Tuning a minibinder against an XkdX family protein

The starting design is a 92-residue minibinder that lays its second and third helices against an XkdX family protein from Apilactobacillus. Every structure and outcome here is a computed prediction, and none rests on a binding measurement.

Target sequence: MFPSFNDLKPLAAYEFQVDFSFYLDYGFINQDEYNQLVEMNKQSIEDAQQRQNQYTAPKNLDTQM

Starting binder: SKLEEIKSKIIAGFRRARDIVESSNADAEEKSAISSTIDLAIAVVEEYTPESDRAKVVRHLLNVVKILREFIRERGLDTSFLEDLIEAIEQL

The predicted pose of the binder on its target:
């Protein structure tokens, strides 16, 4: 069974970049669906980076030295 | 043929990855997403000919392997067979 837009959405939740261009180029998704997947993946990566920054933020870094 | 041998190696690697995914305890939505991605990858390899856009196909297949490596590694499973899979993909 080949991926639809709904099948690809869970891949956009990964915290690394997933390349969805093949699915657009070969007609498995349309431009609107492609744009949504890219934005969702970007948001997933940004959210993960924000959590990591909060966890490792240097707010008290000088006091640890 | 040489191409047929390469394609067989690639398909075998993706089938092994699919078995790992299907037997894992990941949620059903994630397993379905990865499994259907593997099904497409196998179909892409089956349809591959010397007239195909090699760069586009190889890039796609390696993107799928990237997802598989992370999925399998996160579960503490051996990913060494993926190196053989990558090597075969690069021989297309």
């Amino acid at each position: 069974m080949f991926p639809s837009f709904n099948d690809l959405k869970p891949l956009a939740a990964y915290e690394f970049q997933v390349d969805f261009s093949f699915y657009l180029d070969y007609g498995f998704i349309n431009q609107d669906e492609y744009n949504q997947l890219v934005e969702m993946n970007k948001q997933s990566i940004e959210d993960a980076q924000q959590r990591q920054n909060q966890y490792t933020a240097p707010k008290n870094l000088d006091t640890q030295m | 043929s040489k191409l047929e041998e390469i394609k067989s190696k690639i398909i075998a690697g993706f089938r092994r990855a699919r078995d790992i995914v299907e037997s894992s305890n990941a949620d059903a939505e994630e397993k379905s997403a990865i499994s259907s991605t593997i099904d497409l990858a196998i179909a892409v390899v089956e349809e591959y000919t010397p007239e195909s856009d090699r760069a586009k196909v190889v890039r796609h297949l390696l993107n799928v392997v990237k997802i598989l490596r992370e999925f399998i590694r996160e579960r503490g499973l051996d990913t060494s067979f993926l190196e053989d899979l990558i090597e075969a993909i690069e021989q297309l």

On the binder's second helix, L40 nestles among the target's F2, P3, F22, Y23 and F28. On the third, I67 meets another hydrophobic patch, formed by target L11, Y14, F16 and V18. Each round mutates the best design so far, called the parent.

What does S32G do in the second helix? It leaves predicted binding about the same. The serine only grazes target D7, and glycine makes no lasting contact, so there seems little to lose.

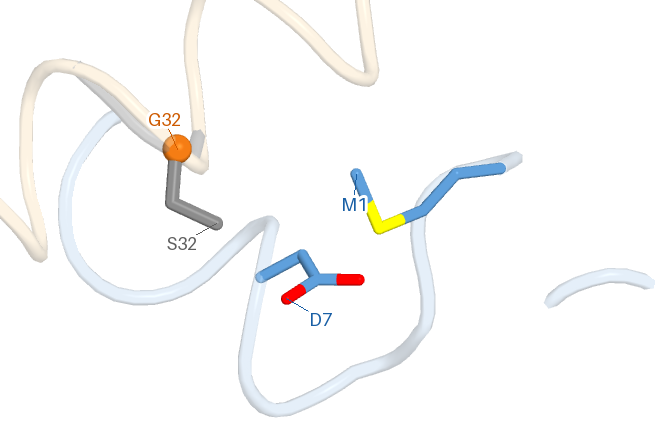
S32G beside target M1 and D7, with the old side chain gray, the new one orange and target residues blue. Dashes in these pictures mark polar contacts in a single prediction; the text follows the consensus of the predictions, so the two can differ.

How does R59E/I67V/F71H fare in the third helix? It scores far below the parent, and the binder can no longer be placed reliably. In the parent, I67 sits in its hydrophobic patch, while R59 and F71 brush target D19 and Y14, respectively. Glutamate might repel D19, and the other mutations reduce hydrophobic bulk, but their effects cannot be separated here.

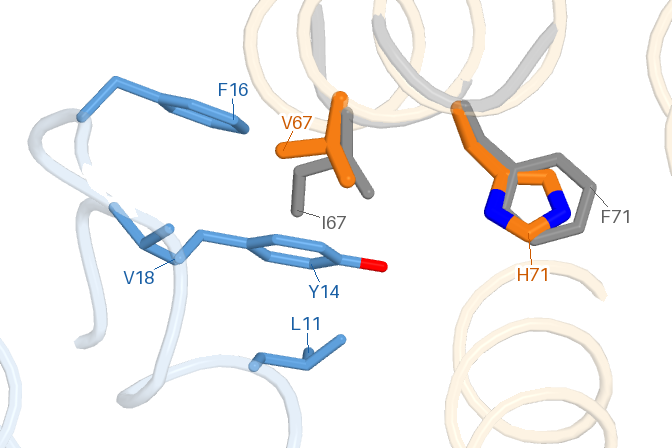
I67V and F71H laid onto the parent's pose, with target L11, Y14, F16 and V18.

What about E70I, on the same helix? This one is predicted to be harmless, with no gain. Isoleucine rests against target F16 as glutamate does, so a more hydrophobic side chain alone appears to add little.

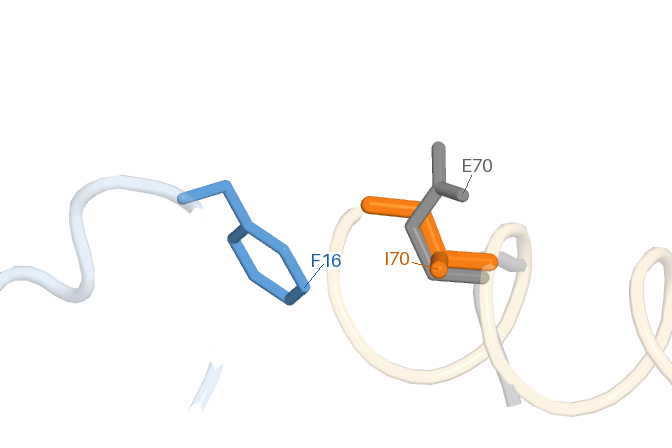
E70I next to target F16.

What happens with V44Y/H60K/K66Q, spanning both interface helices? The set is predicted to impair binding severely. Y44 keeps target F22 and adds Y26. K60 gives up target Y23 while gaining a salt bridge to D19 and a hydrogen bond to S21, and Q66 loses lysine's hydrogen bond to the target's Q17 backbone. The binder also shifts, breaking the bond from its D39 to the target's M1 backbone. The new contacts apparently fail to make up for the disturbed fit.

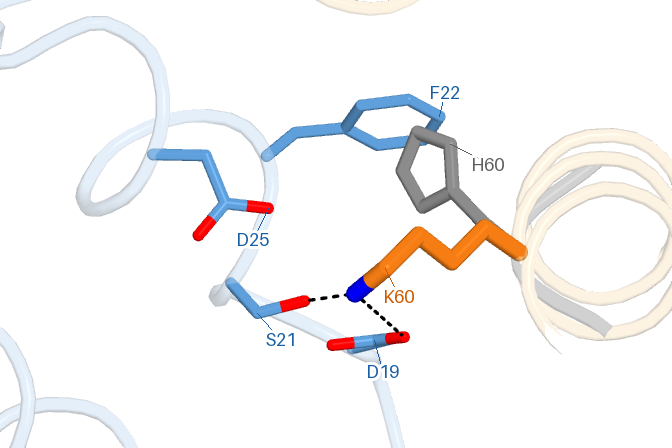
H60K with target D19, S21, F22 and D25, the old binder laid onto the new pose.

How does E70Y compare with the parent? It is predicted to improve binding, and this design becomes the parent. Where glutamate lies against target F16 alone, tyrosine reaches both Y14 and F16. Since isoleucine neither reaches Y14 nor helps, the likely advantage is a broad ring that can span two aromatic residues of the target's loop.

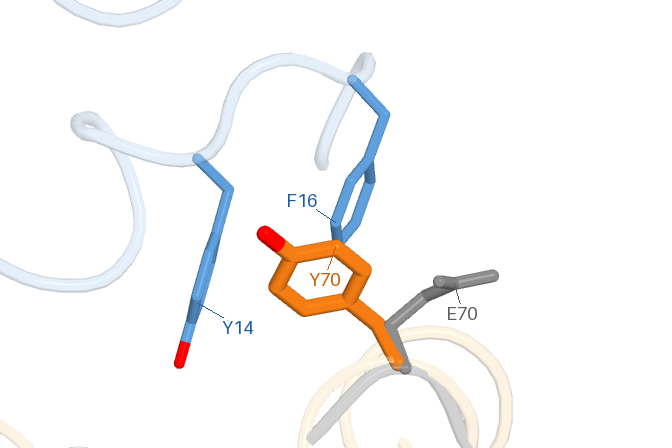
E70Y with target Y14 and F16.

Does I34V matter in the second helix? It scores level with the parent and is set aside. Both side chains merely skim target L11 and Y14, so the missing carbon probably does little at the interface.

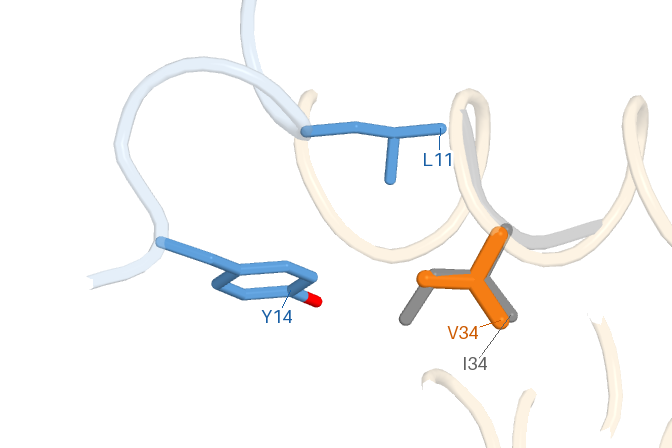
I34V near target L11 and Y14.

What comes of adding a charge to the third helix with L62K? Predicted binding hardly moves. Neither leucine nor lysine has a consistent partner on the target.

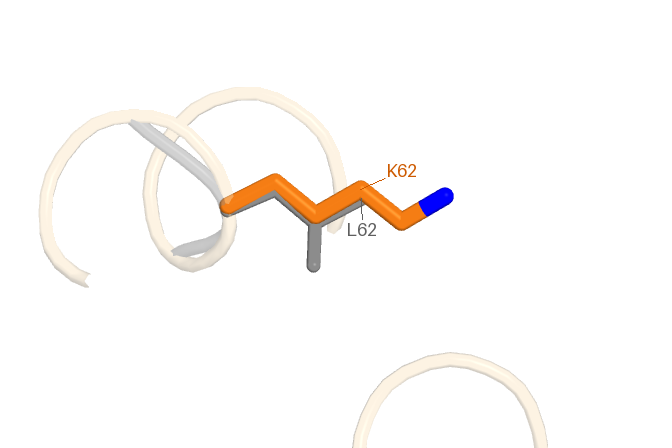
L62K, with no target residue close enough to draw.

How does the larger side chain of I67W fare? It is predicted to be harmful. Tryptophan keeps target Y14 and V18, picks up L11 and loses F16. The exchange alone does not explain the drop, but the bulky ring may fit this patch poorly.

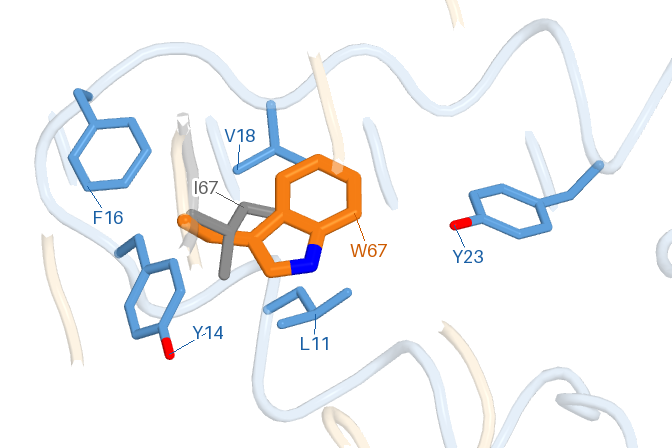
I67W among target L11, Y14, F16, V18 and Y23.

And the smaller side chain of I67V? It scores about the same as the parent, which keeps isoleucine. Valine holds target Y14 and V18 and also loses F16, suggesting that tryptophan's problem is size or shape. It also points toward R59E, F71H or the combination as the trouble in the earlier triple mutant.

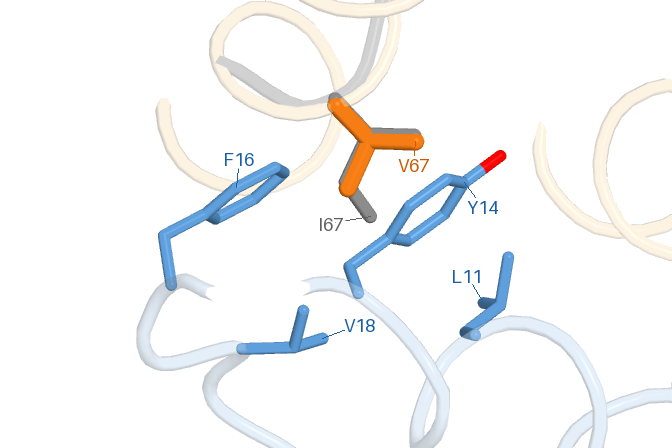
I67V among target L11, Y14, F16 and V18.

What does S36M bring to the second helix? The predicted effect is neutral. Serine touches target P3, and methionine extends to M1 and D7 as well, while binder A43 loses target F2. Touching more of the target does not necessarily make a better design.

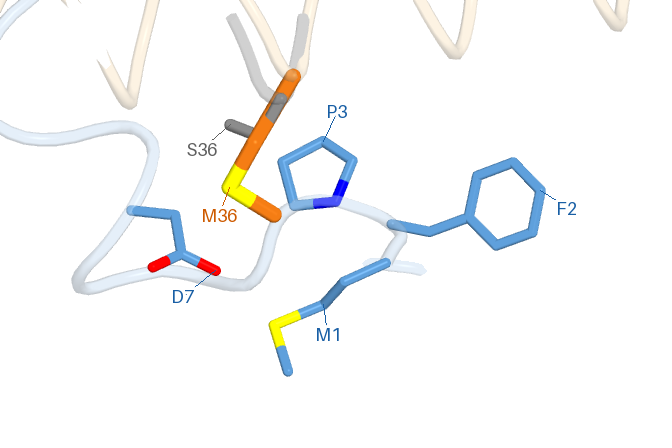
S36M with target M1, F2, P3 and D7.

What follows from E22L/A33G/E46R, across the first two helices? The combination is predicted to be helpful, and all three mutations pass into the new parent. Binder positions 22 and 46 have no stable target contact before or after. A33 rests on target P10 and L11, whereas glycine only grazes D7 and L11. Nearby, binder S32 gains a hydrogen bond to target D7, and binder T37 settles against target P3. Removing the methyl group may let the helix sit closer, but no variant isolates A33G, so the credit belongs to the set.

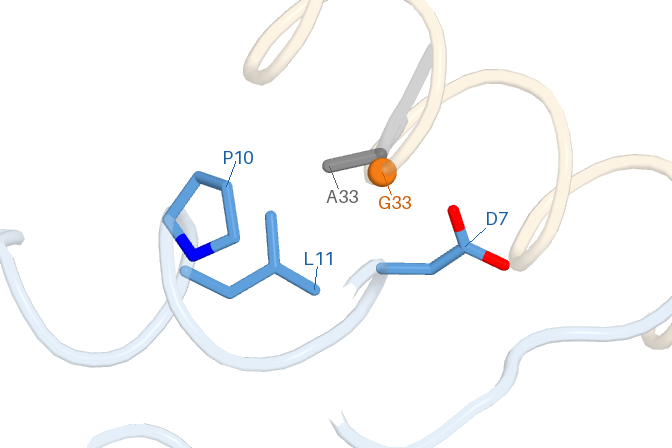
A33G beside target D7, P10 and L11.

What is the effect of K66W in the third helix? It is predicted to impair binding. Lysine lies along target F16 and hydrogen-bonds to the Q17 backbone, while tryptophan loses that bond and scarcely meets F16. A slender chain with a charged tip seems to suit this spot, consistent with the bond also vanishing in the set containing K66Q.

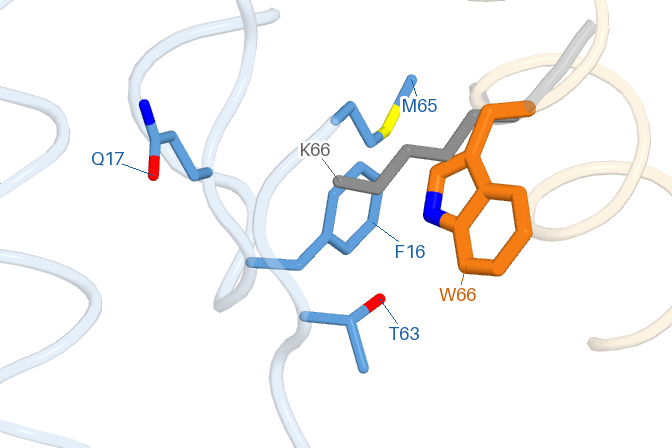
K66W with target F16, Q17, T63 and M65.

Does S8A/K9R/D39N change the picture? It scores on a par with the parent. The first two mutations, in the first helix, do not engage the target. N39 keeps aspartate's hydrogen bond to the target's M1 backbone and adds contact with F2, so that bond appears not to need a negative charge.

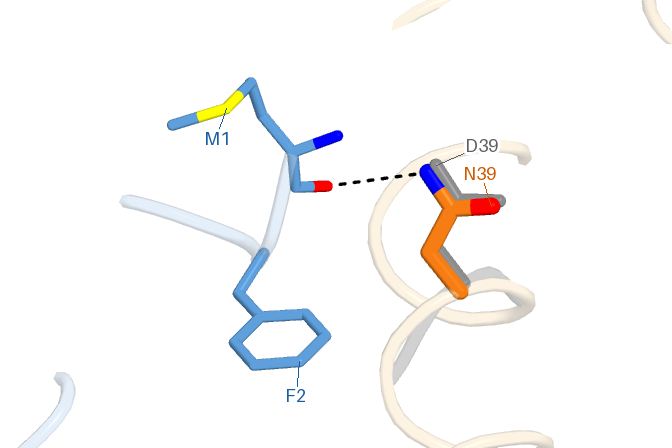
D39N next to target M1 and F2.

How about A26G/E29D/I34V, which shortens three side chains? Together they are predicted to be harmless. Binder position 26 is in a loop with no regular target contact. Before and after, position 29 only brushes target P10, as position 34 does target L11 and Y14. Some neighboring contacts rearrange, with no net benefit.

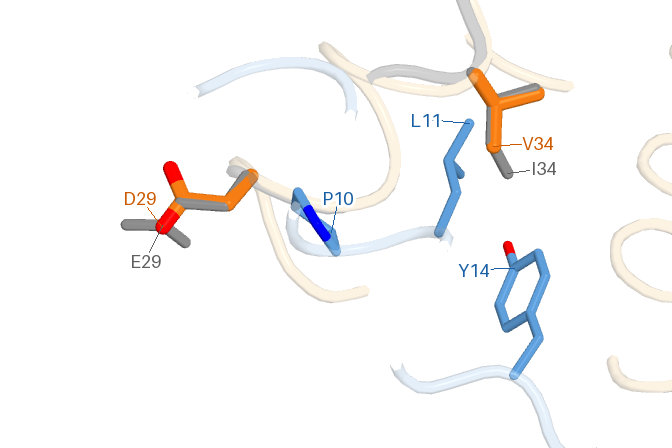
I34V and E29D with target P10, L11 and Y14.

What does E29D do alone? Predicted binding is essentially unchanged. Either acid sits at the fringe of the interface, just within reach of target P10.

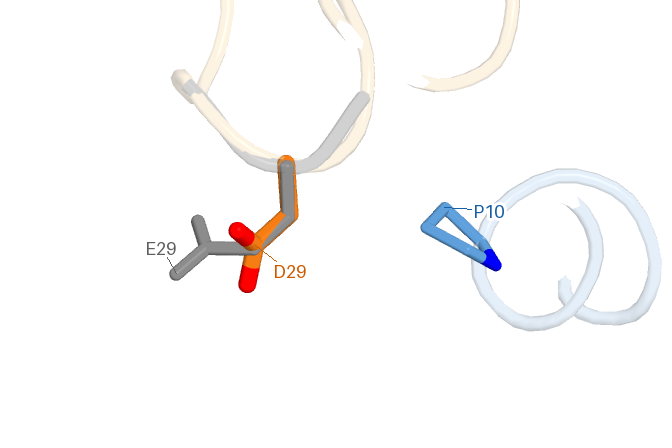
E29D near target P10.

Where does I6T/D39N/E51R land? It scores alongside the parent. N39 again keeps the bond to the target's M1 backbone and leans on F2. Binder positions 6, in the first helix, and 51, in a loop, stay out of the interface.

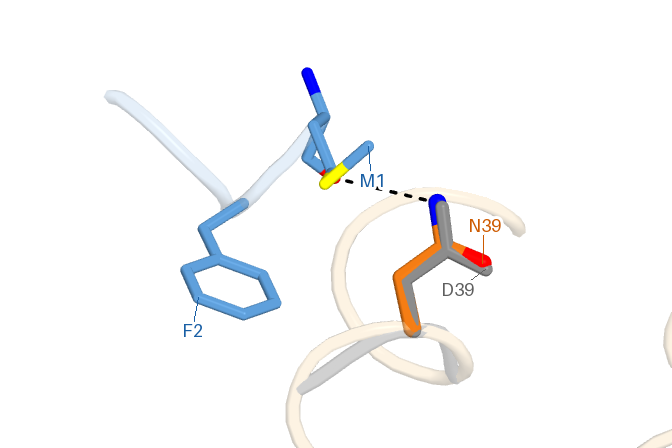
D39N with target M1 and F2.

And E51R by itself? The charge reversal is predicted to be neutral, which fits a loop position where neither side chain holds on to the target.

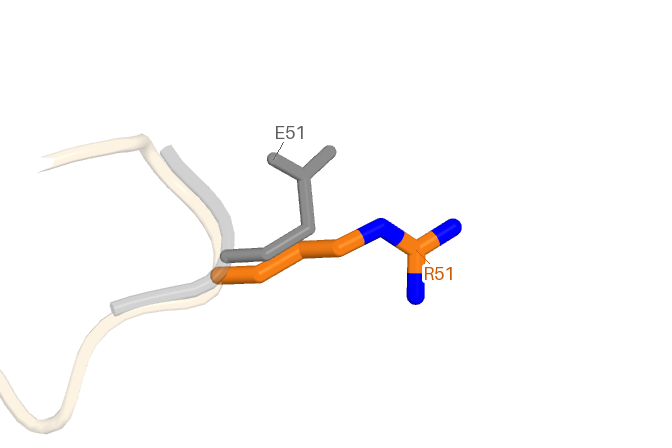
E51R, with no target residue near enough to show.

What does E29D/L68A/T79D do? It makes no clear difference to predicted binding, and the parent stays. D29 remains marginal to target P10, while binder positions 68, in the third helix, and 79, in a loop, lack steady partners on the target. Binder I67 trades target Y14 for L11, and binder K56 slips off target Y26, at no evident cost.

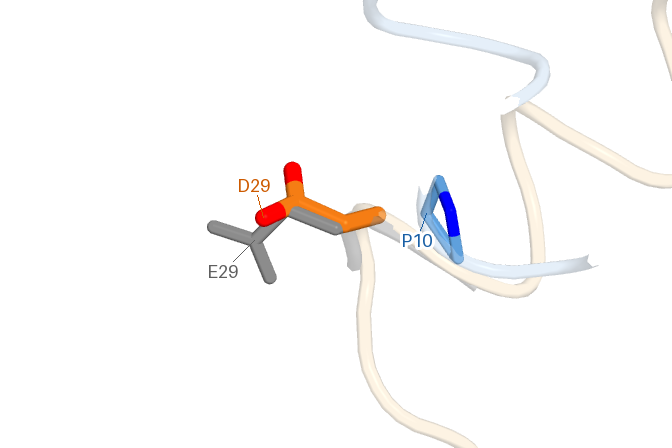
E29D beside target P10.

How does the third helix respond to R59P/Y70R/F71Y? The variant scores far below the parent, with no trustworthy bound arrangement. The mutations remove R59, which in this parent forms a salt bridge with target D19, and the Y70 ring that spans target Y14 and F16. They also add a hydroxyl to F71, at the edge of target Y14. Proline may distort the helix too, though no single mutation can be blamed.

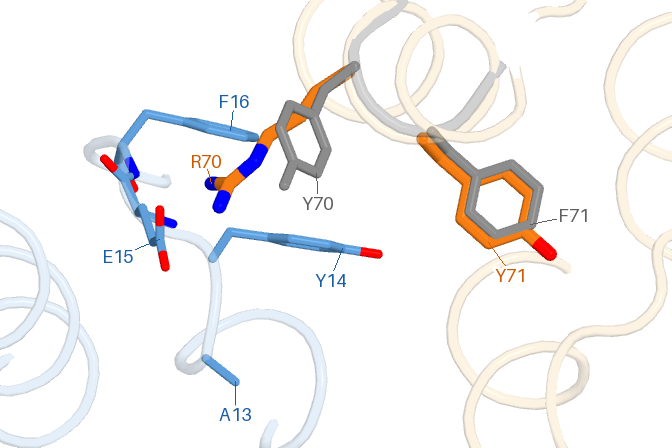
Y70R and F71Y laid onto the parent's pose, with target A13, Y14, E15 and F16.

The best design overall is E22L/A33G/E46R/E70Y, which scores far above the start and has a confidently predicted interface.

Final binder: SKLEEIKSKIIAGFRRARDIVLSSNADAEEKSGISSTIDLAIAVVREYTPESDRAKVVRHLLNVVKILRYFIRERGLDTSFLEDLIEAIEQL

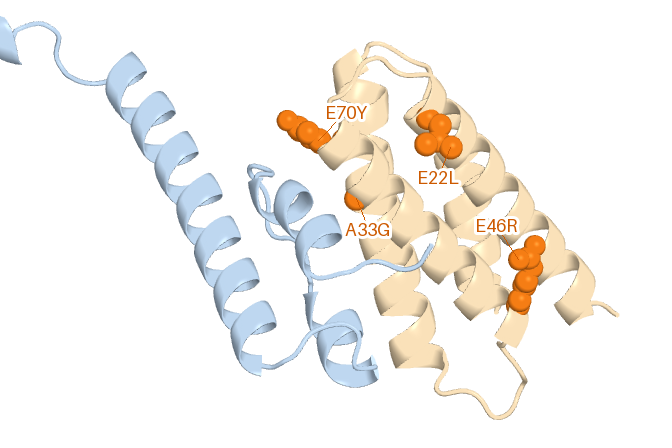
The final complex, with the target pale blue, the binder pale orange and side chains that differ from the start as orange spheres.

For this target, the predictions favor a binder that covers both hydrophobic patches. At one, binder L40 sits among target F2, P3, F22, Y23 and F28, flanked by the binder's A43, V44 and H60. At the other, they favor a compact aliphatic residue at binder position 67, either isoleucine or valine, and tyrosine at 70 to span target Y14 and F16. Glycine at binder position 33 is favored in the company of L22 and R46.

Polar contacts surround this core in the model. Binder K56 and R59 offer positive charges to target D25 and D19, and binder E30 and S32 hydrogen-bond to target Y14 and D7. The target's backbone is held at M1 by aspartate or asparagine at binder position 39, at D19 by binder N63, and at Q17 by binder K66.

The predictions argue against tryptophan at binder position 66 or 67, and against the combinations that replace R59 and F71 or alter V44, H60 and K66 together. Most mutations at the fringe or away from the target are tolerated but bring no predicted gain.